# A minibinder on the replication terminator protein

We began with a helical minibinder of 63 residues, set against the replication terminator protein from Paenibacillaceae. Every structure and binding outcome here came from computer prediction, not from measurement.

The starting design: SEEFKRRAEAGGRRSLRRLLETGNLSAYFEAFNYYLALARAGDKSAMERFFEEVEEIKKRRAQ

The target, possibly a single domain of the protein: MPISIDSLAGGGASERIEREMKKIAENVLDPNTNATATRKLVIEITIKPNEGRQMGNADISVKSSLAPAKGLPSAFVFDYDREGKAVVKEFAPAGADPNQLQHNSDGDVTDGVGTPVNKKVVNGVFR

This is the structural model for those sequences.
């Protein structure tokens, strides 16, 4: 019997394709994702022939690539404390007036130097 | 628009008929796209109907 997508791997390939396409449909229709971002279905079939070249083992995998949920905007302030250690503080999330930025915002000081960052507060569009 | 929805419905039905006749994966994806377009245009049951129709087609082809 010729190969048919309906019966490939006893129907298992069709089942996996449908399962992933349901995830894609839900993701495309989710308003909390980018409406036009690319979603992908990937079908991989790996074939290893036997020594006589009369038969081949196949391994079939199906997966999807979805769009992430829309990001949450925020702003971070990078500076050094009086001891020269790098600090990171979060400026208030979306809706905060950038002209009201305060150097002494609360409590996100790290003791450790993971990555030294020497930046001034960016005069940018924070929304 | 109603014209867009009519064309998408017609395309979806044609693609599902081709899927029934051939079993081709291309017919499956074409139908998927038409029903997804209906869903984006406000037909809230379109994708559920699509997956239900595909299950029926698979049963008919297995006979």
């Amino acid at each position: 019997m010729p190969i048919s997508i309906d019966s490939l791997a006893g129907g298992g390939a069709s089942e996996r394709i449908e399962r992933e396409m349901k995830k894609i449909a839900e993701n495309v229709l989710d308003p909390n994702t980018n409406a036009t971002a690319t979603r992908k279905l990937v079908i991989e079939i790996t074939i290893k022939p036997n020594e006589g070249r009369q038969m081949g083992n196949a391994d079939i995998s199906v997966k999807s690539s979805l769009a992430p949920a829309k990001g949450l905007p925020s702003a971070f302030v990078f500076d050094y404390d009086r001891e020269g250690k790098a600090v990171v503080k979060e400026f208030a999330p979306a809706g905060a007036d950038p002209n009201q930025l305060q150097h002494n915002s609360d409590g996100d000081v790290t003791d450790g130097v993971g990555t030294p960052v020497n930046k001034k507060v960016v005069n940018g569009v924070f929304r | 628009s109603e014209e867009f929805k009519r064309r998408a419905e017609a395309g979806g039905r044609r693609s599902l008929r081709r899927l029934l006749e051939t079993g081709n994966l291309s017919a499956y994806f074409e139908a998927f796209n038409y029903y997804l377009a209906l869903a984006r245009a406000g037909d809230k049951s379109a994708m559920e109907r699509f997956f239900e129709e595909v299950e029926e087609i698979k049963k008919r082809r297995a006979q």

The binder lay with its second and third helices against the target. Its L25, Y28, F29, F32, L36, A39, M47 and F51 covered a largely greasy surface, made up of the target's loop residue I5, its helical stretch from I17 to L29, and L41 on a strand. Along the edge, the binder's K58 formed salt bridges with target E15 and E18, and its R61 with target D6. Each variant was compared with the best design up to that point, the current lead.

## The face of the second helix

F29->Q was expected to weaken binding severely. The phenylalanine had rested on target M21 and L41, and with glutamine the binder could not be placed reliably. A polar amide was presumably a poor partner for those oily side chains.

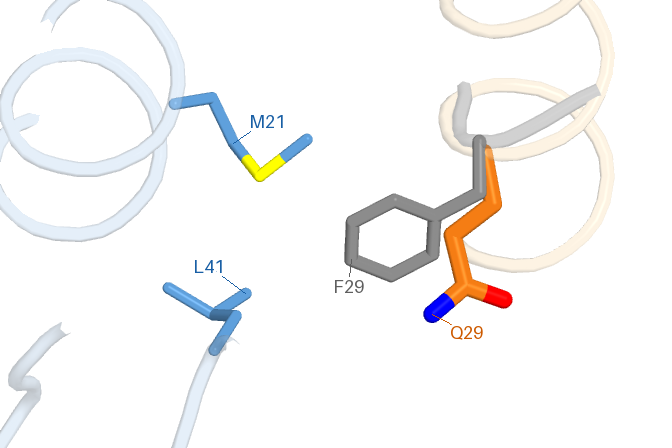
F29->Q overlaid on the earlier design's pose near target M21 and L41, with the old side chain gray, the new one orange and target residues blue. Only one of the repeated predictions is pictured each time, with dashes for its possible hydrogen bonds; the text goes by what most predictions agree on, which may be fewer bonds.

What L25->V did to predicted binding was reduce it sharply. Leucine had reached target I5 and I17, while the shorter valine met only I5, and the binder's R61 also stopped lying against target D6. Being hydrophobic was apparently not enough without the reach.

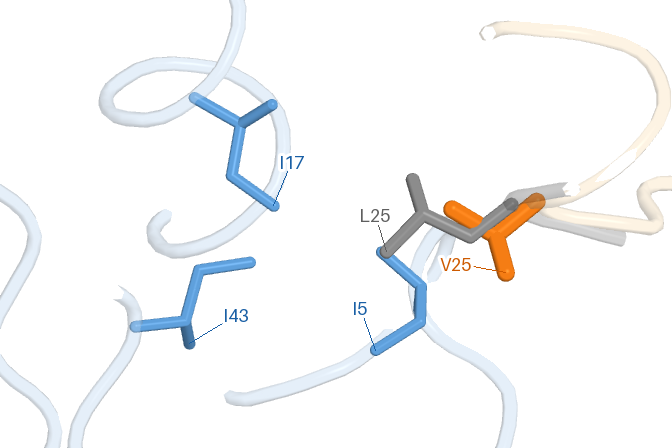
L25->V with target I5, I17 and I43.

I'd call F32->Q a heavy loser for predicted binding. The ring had covered target M21 and A25, and the variant had no dependable binding arrangement. The small target alanine probably left room that needed a broad, nonpolar side chain to fill it.

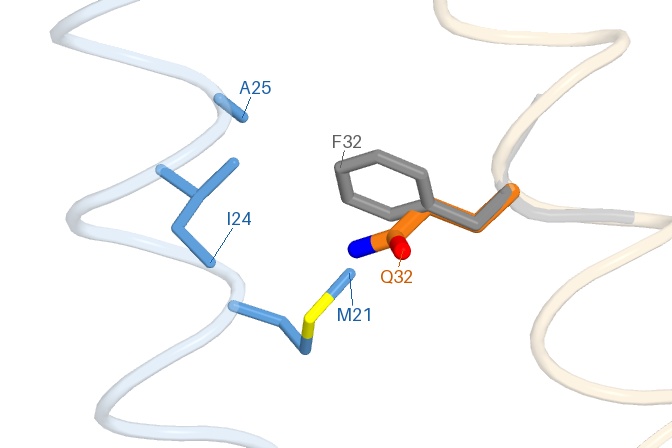
F32->Q overlaid on the earlier pose, with target M21, I24 and A25.

Y28->H was expected to make binding much weaker. Tyrosine had leaned on target E18 and M21, whereas histidine left the binder's position uncertain. Its ring is smaller and more polar, which likely made it a worse cover for the methionine.

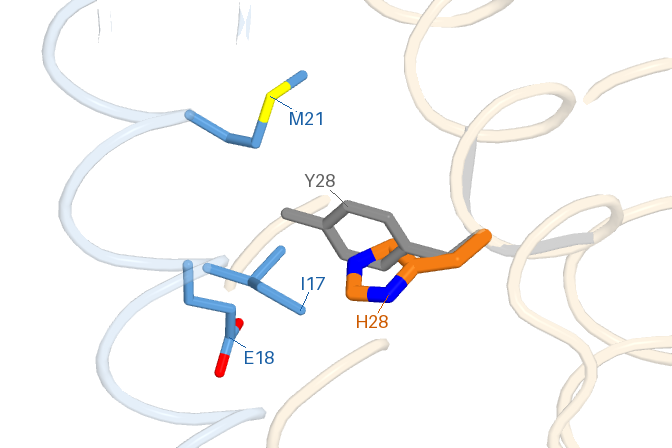
Y28->H overlaid on the earlier pose, with target I17, E18 and M21.

The modelled effect of L36->K was a steep drop in binding. Leucine had nestled against target V28 and L29, and no trustworthy complex emerged with lysine. Those hydrocarbon side chains would have offered its charge no partner.

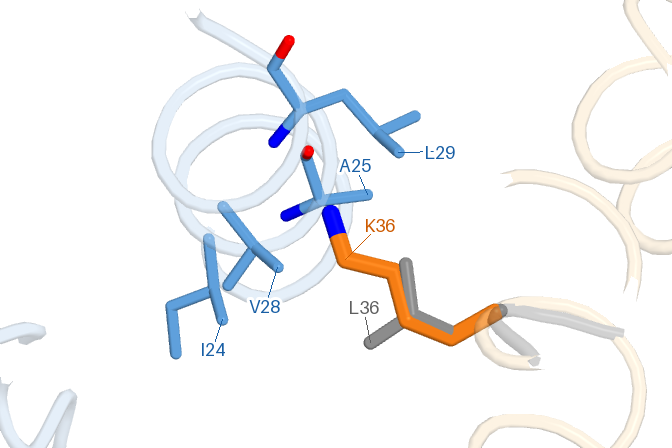
L36->K overlaid on the earlier pose, with target I24, A25, V28 and L29.

## The third helix and the target's helical face

I'd call V54->F a winner for predicted binding. Valine had only grazed target E18, but phenylalanine lay against target I5, S14 and E18, seemingly filling space between the target's loop and helix. The neighbors adjusted too: the binder's Y28 traded target E18 for I17, its L25 let go of I17, and its K58 settled against target D6. This variant became the current lead, and F54 was carried forward.

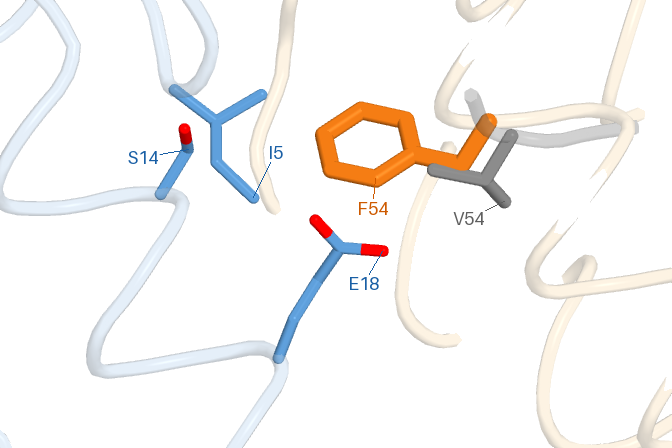
V54->F with target I5, S14 and E18.

Y28->F was expected to weaken binding. Both rings touched target I5, I17 and M21, so the contacts did not explain the loss. Taken with the histidine result, it suggested that both tyrosine's large ring and its hydroxyl were useful.

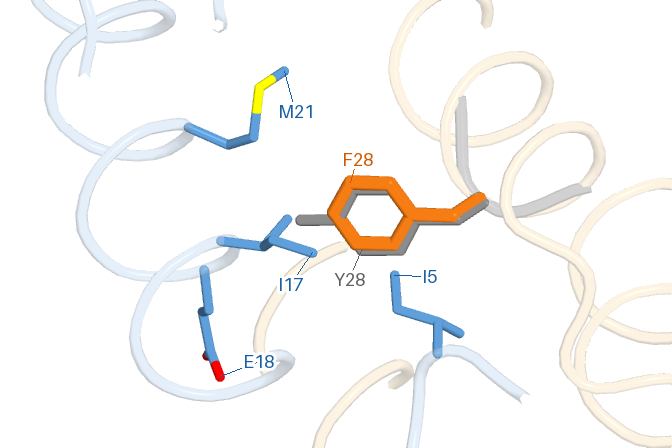
Y28->F with target I5, I17, E18 and M21.

What F29->L did to computed binding was essentially nothing. Leucine lost target L41 and merely brushed M21, and the binder's L25 slipped off target I5. Since glutamine had been so costly here, nonpolar character seemed to matter more than the ring itself. The current lead kept F29.

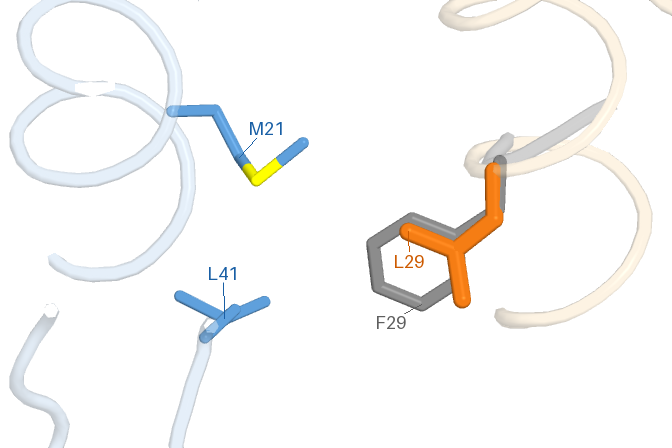
F29->L with target M21 and L41.

I'd rate F32->V a major loser for modelled binding. With the ring gone from target M21 and A25, the prediction could not settle on a placement. Greasy valine had now fared badly, as polar glutamine had, so this spot appeared to need bulk as well as hydrophobicity.

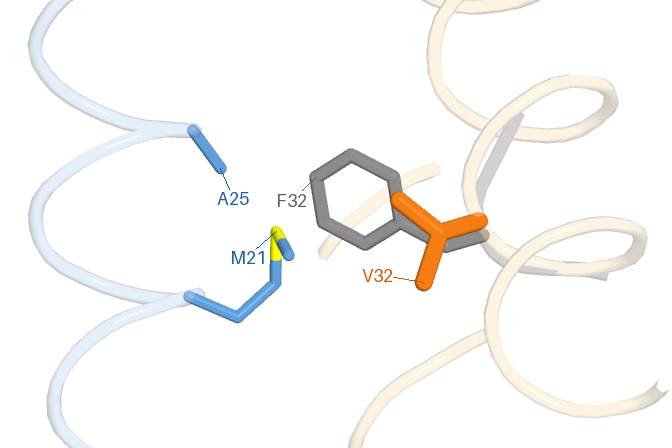
F32->V overlaid on the earlier pose, with target M21 and A25.

## Around the target's N-terminal loop

R61->K was expected to lower affinity. Lysine, like arginine, lay against target D6 and formed a salt bridge with it, so the contacts gave no clear reason. Arginine's broad, flat charged group may simply have suited the aspartate better.

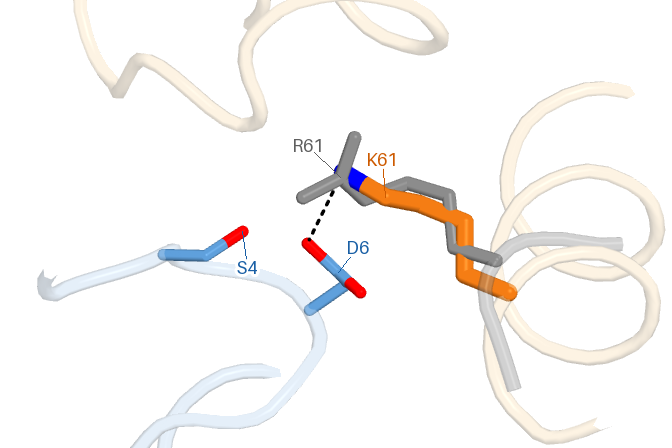
R61->K with target S4 and D6.

What L19->F did to predicted binding was cut it drastically. This leucine, on the binder's first helix, had only skimmed target I5, yet phenylalanine left the binder without a credible docking position. The ring may have crowded the target's loop or disturbed the binder's own fold. A light contact was no guarantee of spare room.

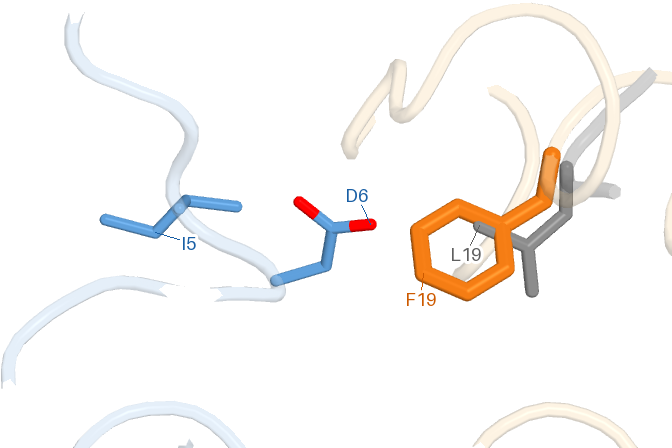
L19->F overlaid on the earlier pose, with target I5 and D6.

I'd call G23->H a big loser for predicted binding. The glycine, in a binder loop, had made a backbone-to-backbone hydrogen bond with target I5. Histidine lost that bond and made only glancing contact with target S4 and I5, while the binder's F54 came away from target S14. Glycine's flexibility and lack of a side chain probably let the backbones meet.

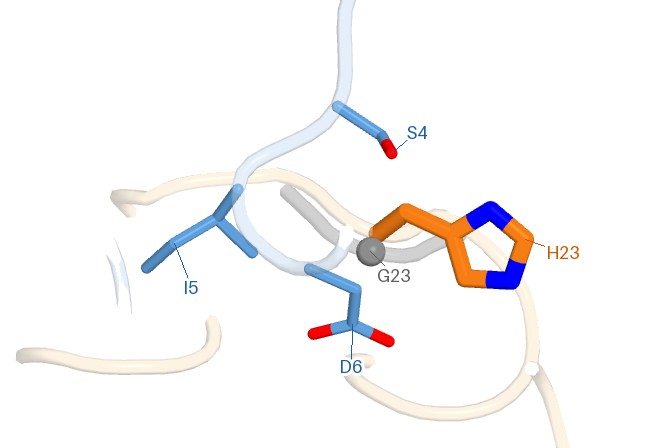
G23->H with target S4, I5 and D6.

L25->F was expected to improve binding. In the current lead, leucine touched only target I5, whereas phenylalanine kept I5 and added target S4 and I43. The larger ring appeared to span the gap between the target's loop and strand. This variant became the current lead, carrying both F25 and F54.

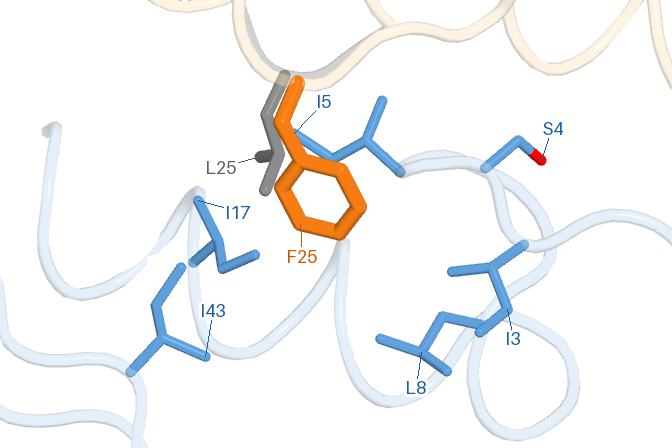
L25->F with target I3, S4, I5, L8, I17 and I43.

The predicted effect of F25->V was to reduce binding. Valine held on to target I5 but gave up S4 and I43. As in the earlier move from leucine, it seemed too short for this site.

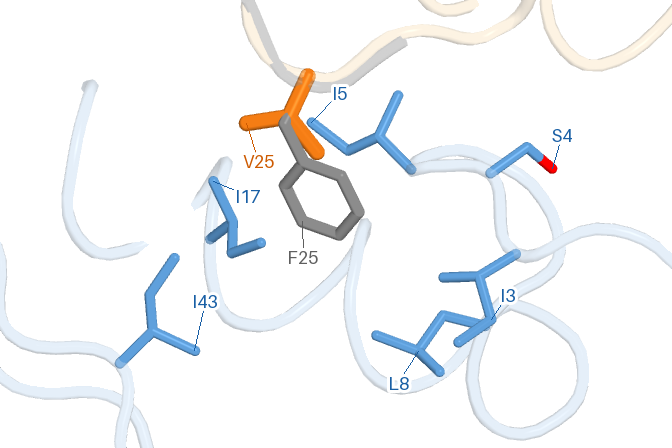
F25->V with target I3, S4, I5, L8, I17 and I43.

## The two ends of the second helix

I'd judge L36->Y a serious loser for computed binding. Tyrosine stayed on target V28 but lost L29. Farther away, the binder's F25 parted from target S4, F54 from target E18, and K58 from target D6. The bulky ring may have nudged the whole binder out of register. With lysine also costly, the site seemed to prefer a compact, nonpolar residue.

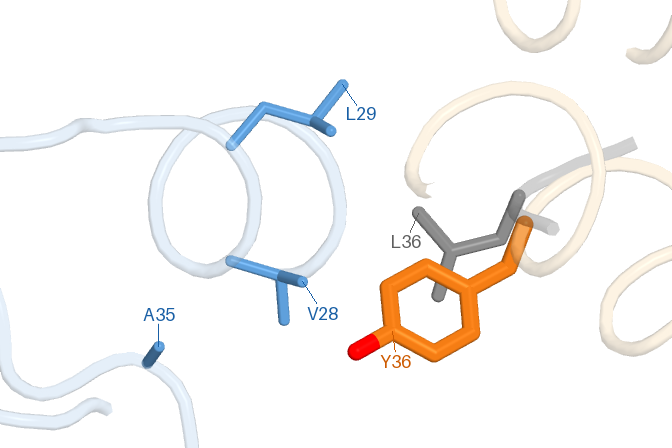
L36->Y with target V28, L29 and A35.

F25->D was expected to weaken binding dramatically. Phenylalanine's contacts with target S4, I5 and I43 gave way to a complex too uncertain to interpret. Aspartate is short like valine, and it probably paid a further price for bringing a charge among isoleucines.

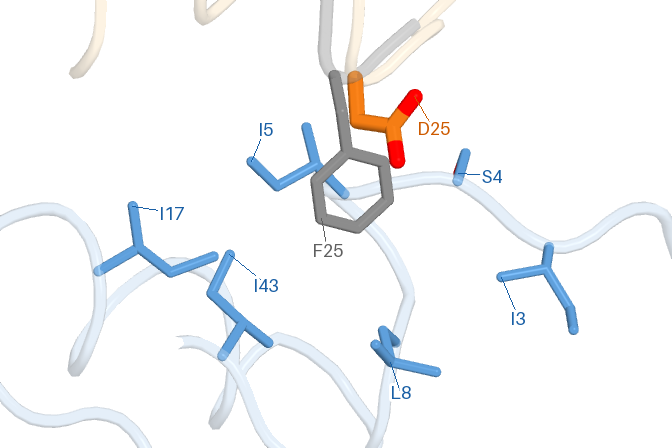
F25->D overlaid on the earlier pose, with target I3, S4, I5, L8, I17 and I43.

What R40->W did to predicted binding was next to nothing. The arginine sat just within reach of target V28, L29 and A35, and tryptophan rested on A35 alone. Extra bulk at this rim seemed to buy little, and the current lead kept R40.

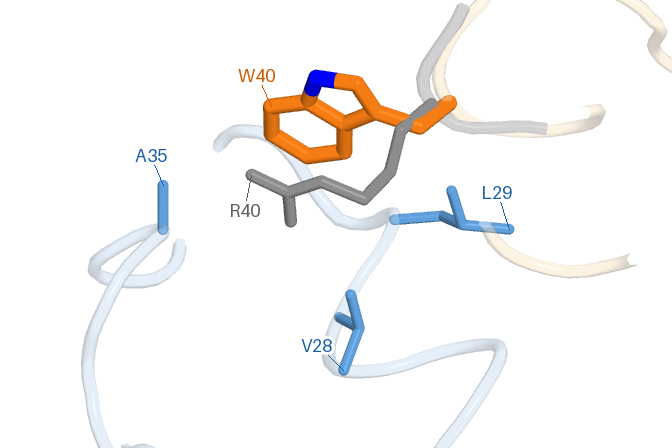
R40->W with target V28, L29 and A35.

## The interface as a whole

The best design carried V54->F and L25->F. Its interface was modelled with confidence, and it was predicted to bind far better than the starting design.

Its sequence: SEEFKRRAEAGGRRSLRRLLETGNFSAYFEAFNYYLALARAGDKSAMERFFEEFEEIKKRRAQ

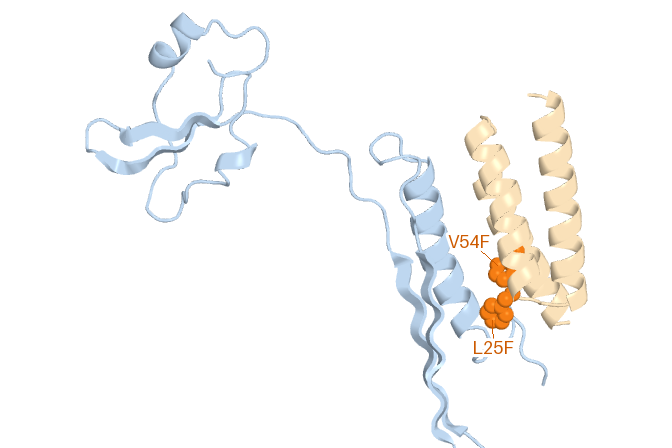
The whole final complex, with the target pale blue, the binder pale orange and the side chains that differ from the start as orange spheres.

So what did this target want? The predictions favored a broad hydrophobic face centered on target M21. On the binder, that meant phenylalanine at 32, tyrosine at 28, and a sizable nonpolar residue at 29, where phenylalanine or leucine served. Leucine at 36 suited target V28 and L29. The binder's A39, M47 and F51 completed this surface, though they were never varied.

Around target I5, the predictions favored phenylalanines at binder positions 25 and 54, reaching toward the target's strand and helix respectively, with glycine at 23 for the backbone hydrogen bond. At the charged edge, arginine was preferred to lysine at 61, opposite target D6. The binder's untested K58 paired with target E18 and hydrogen-bonded to target S14.

The predictions argued against small polar or charged replacements in the greasy face, and against shrinking binder positions 25 or 32. Nor did they reward bulk everywhere: larger rings were very costly at 19, 23 and 36, and made little difference at 40. Added size was favored where it reached new target surface and left the binder seated much as before.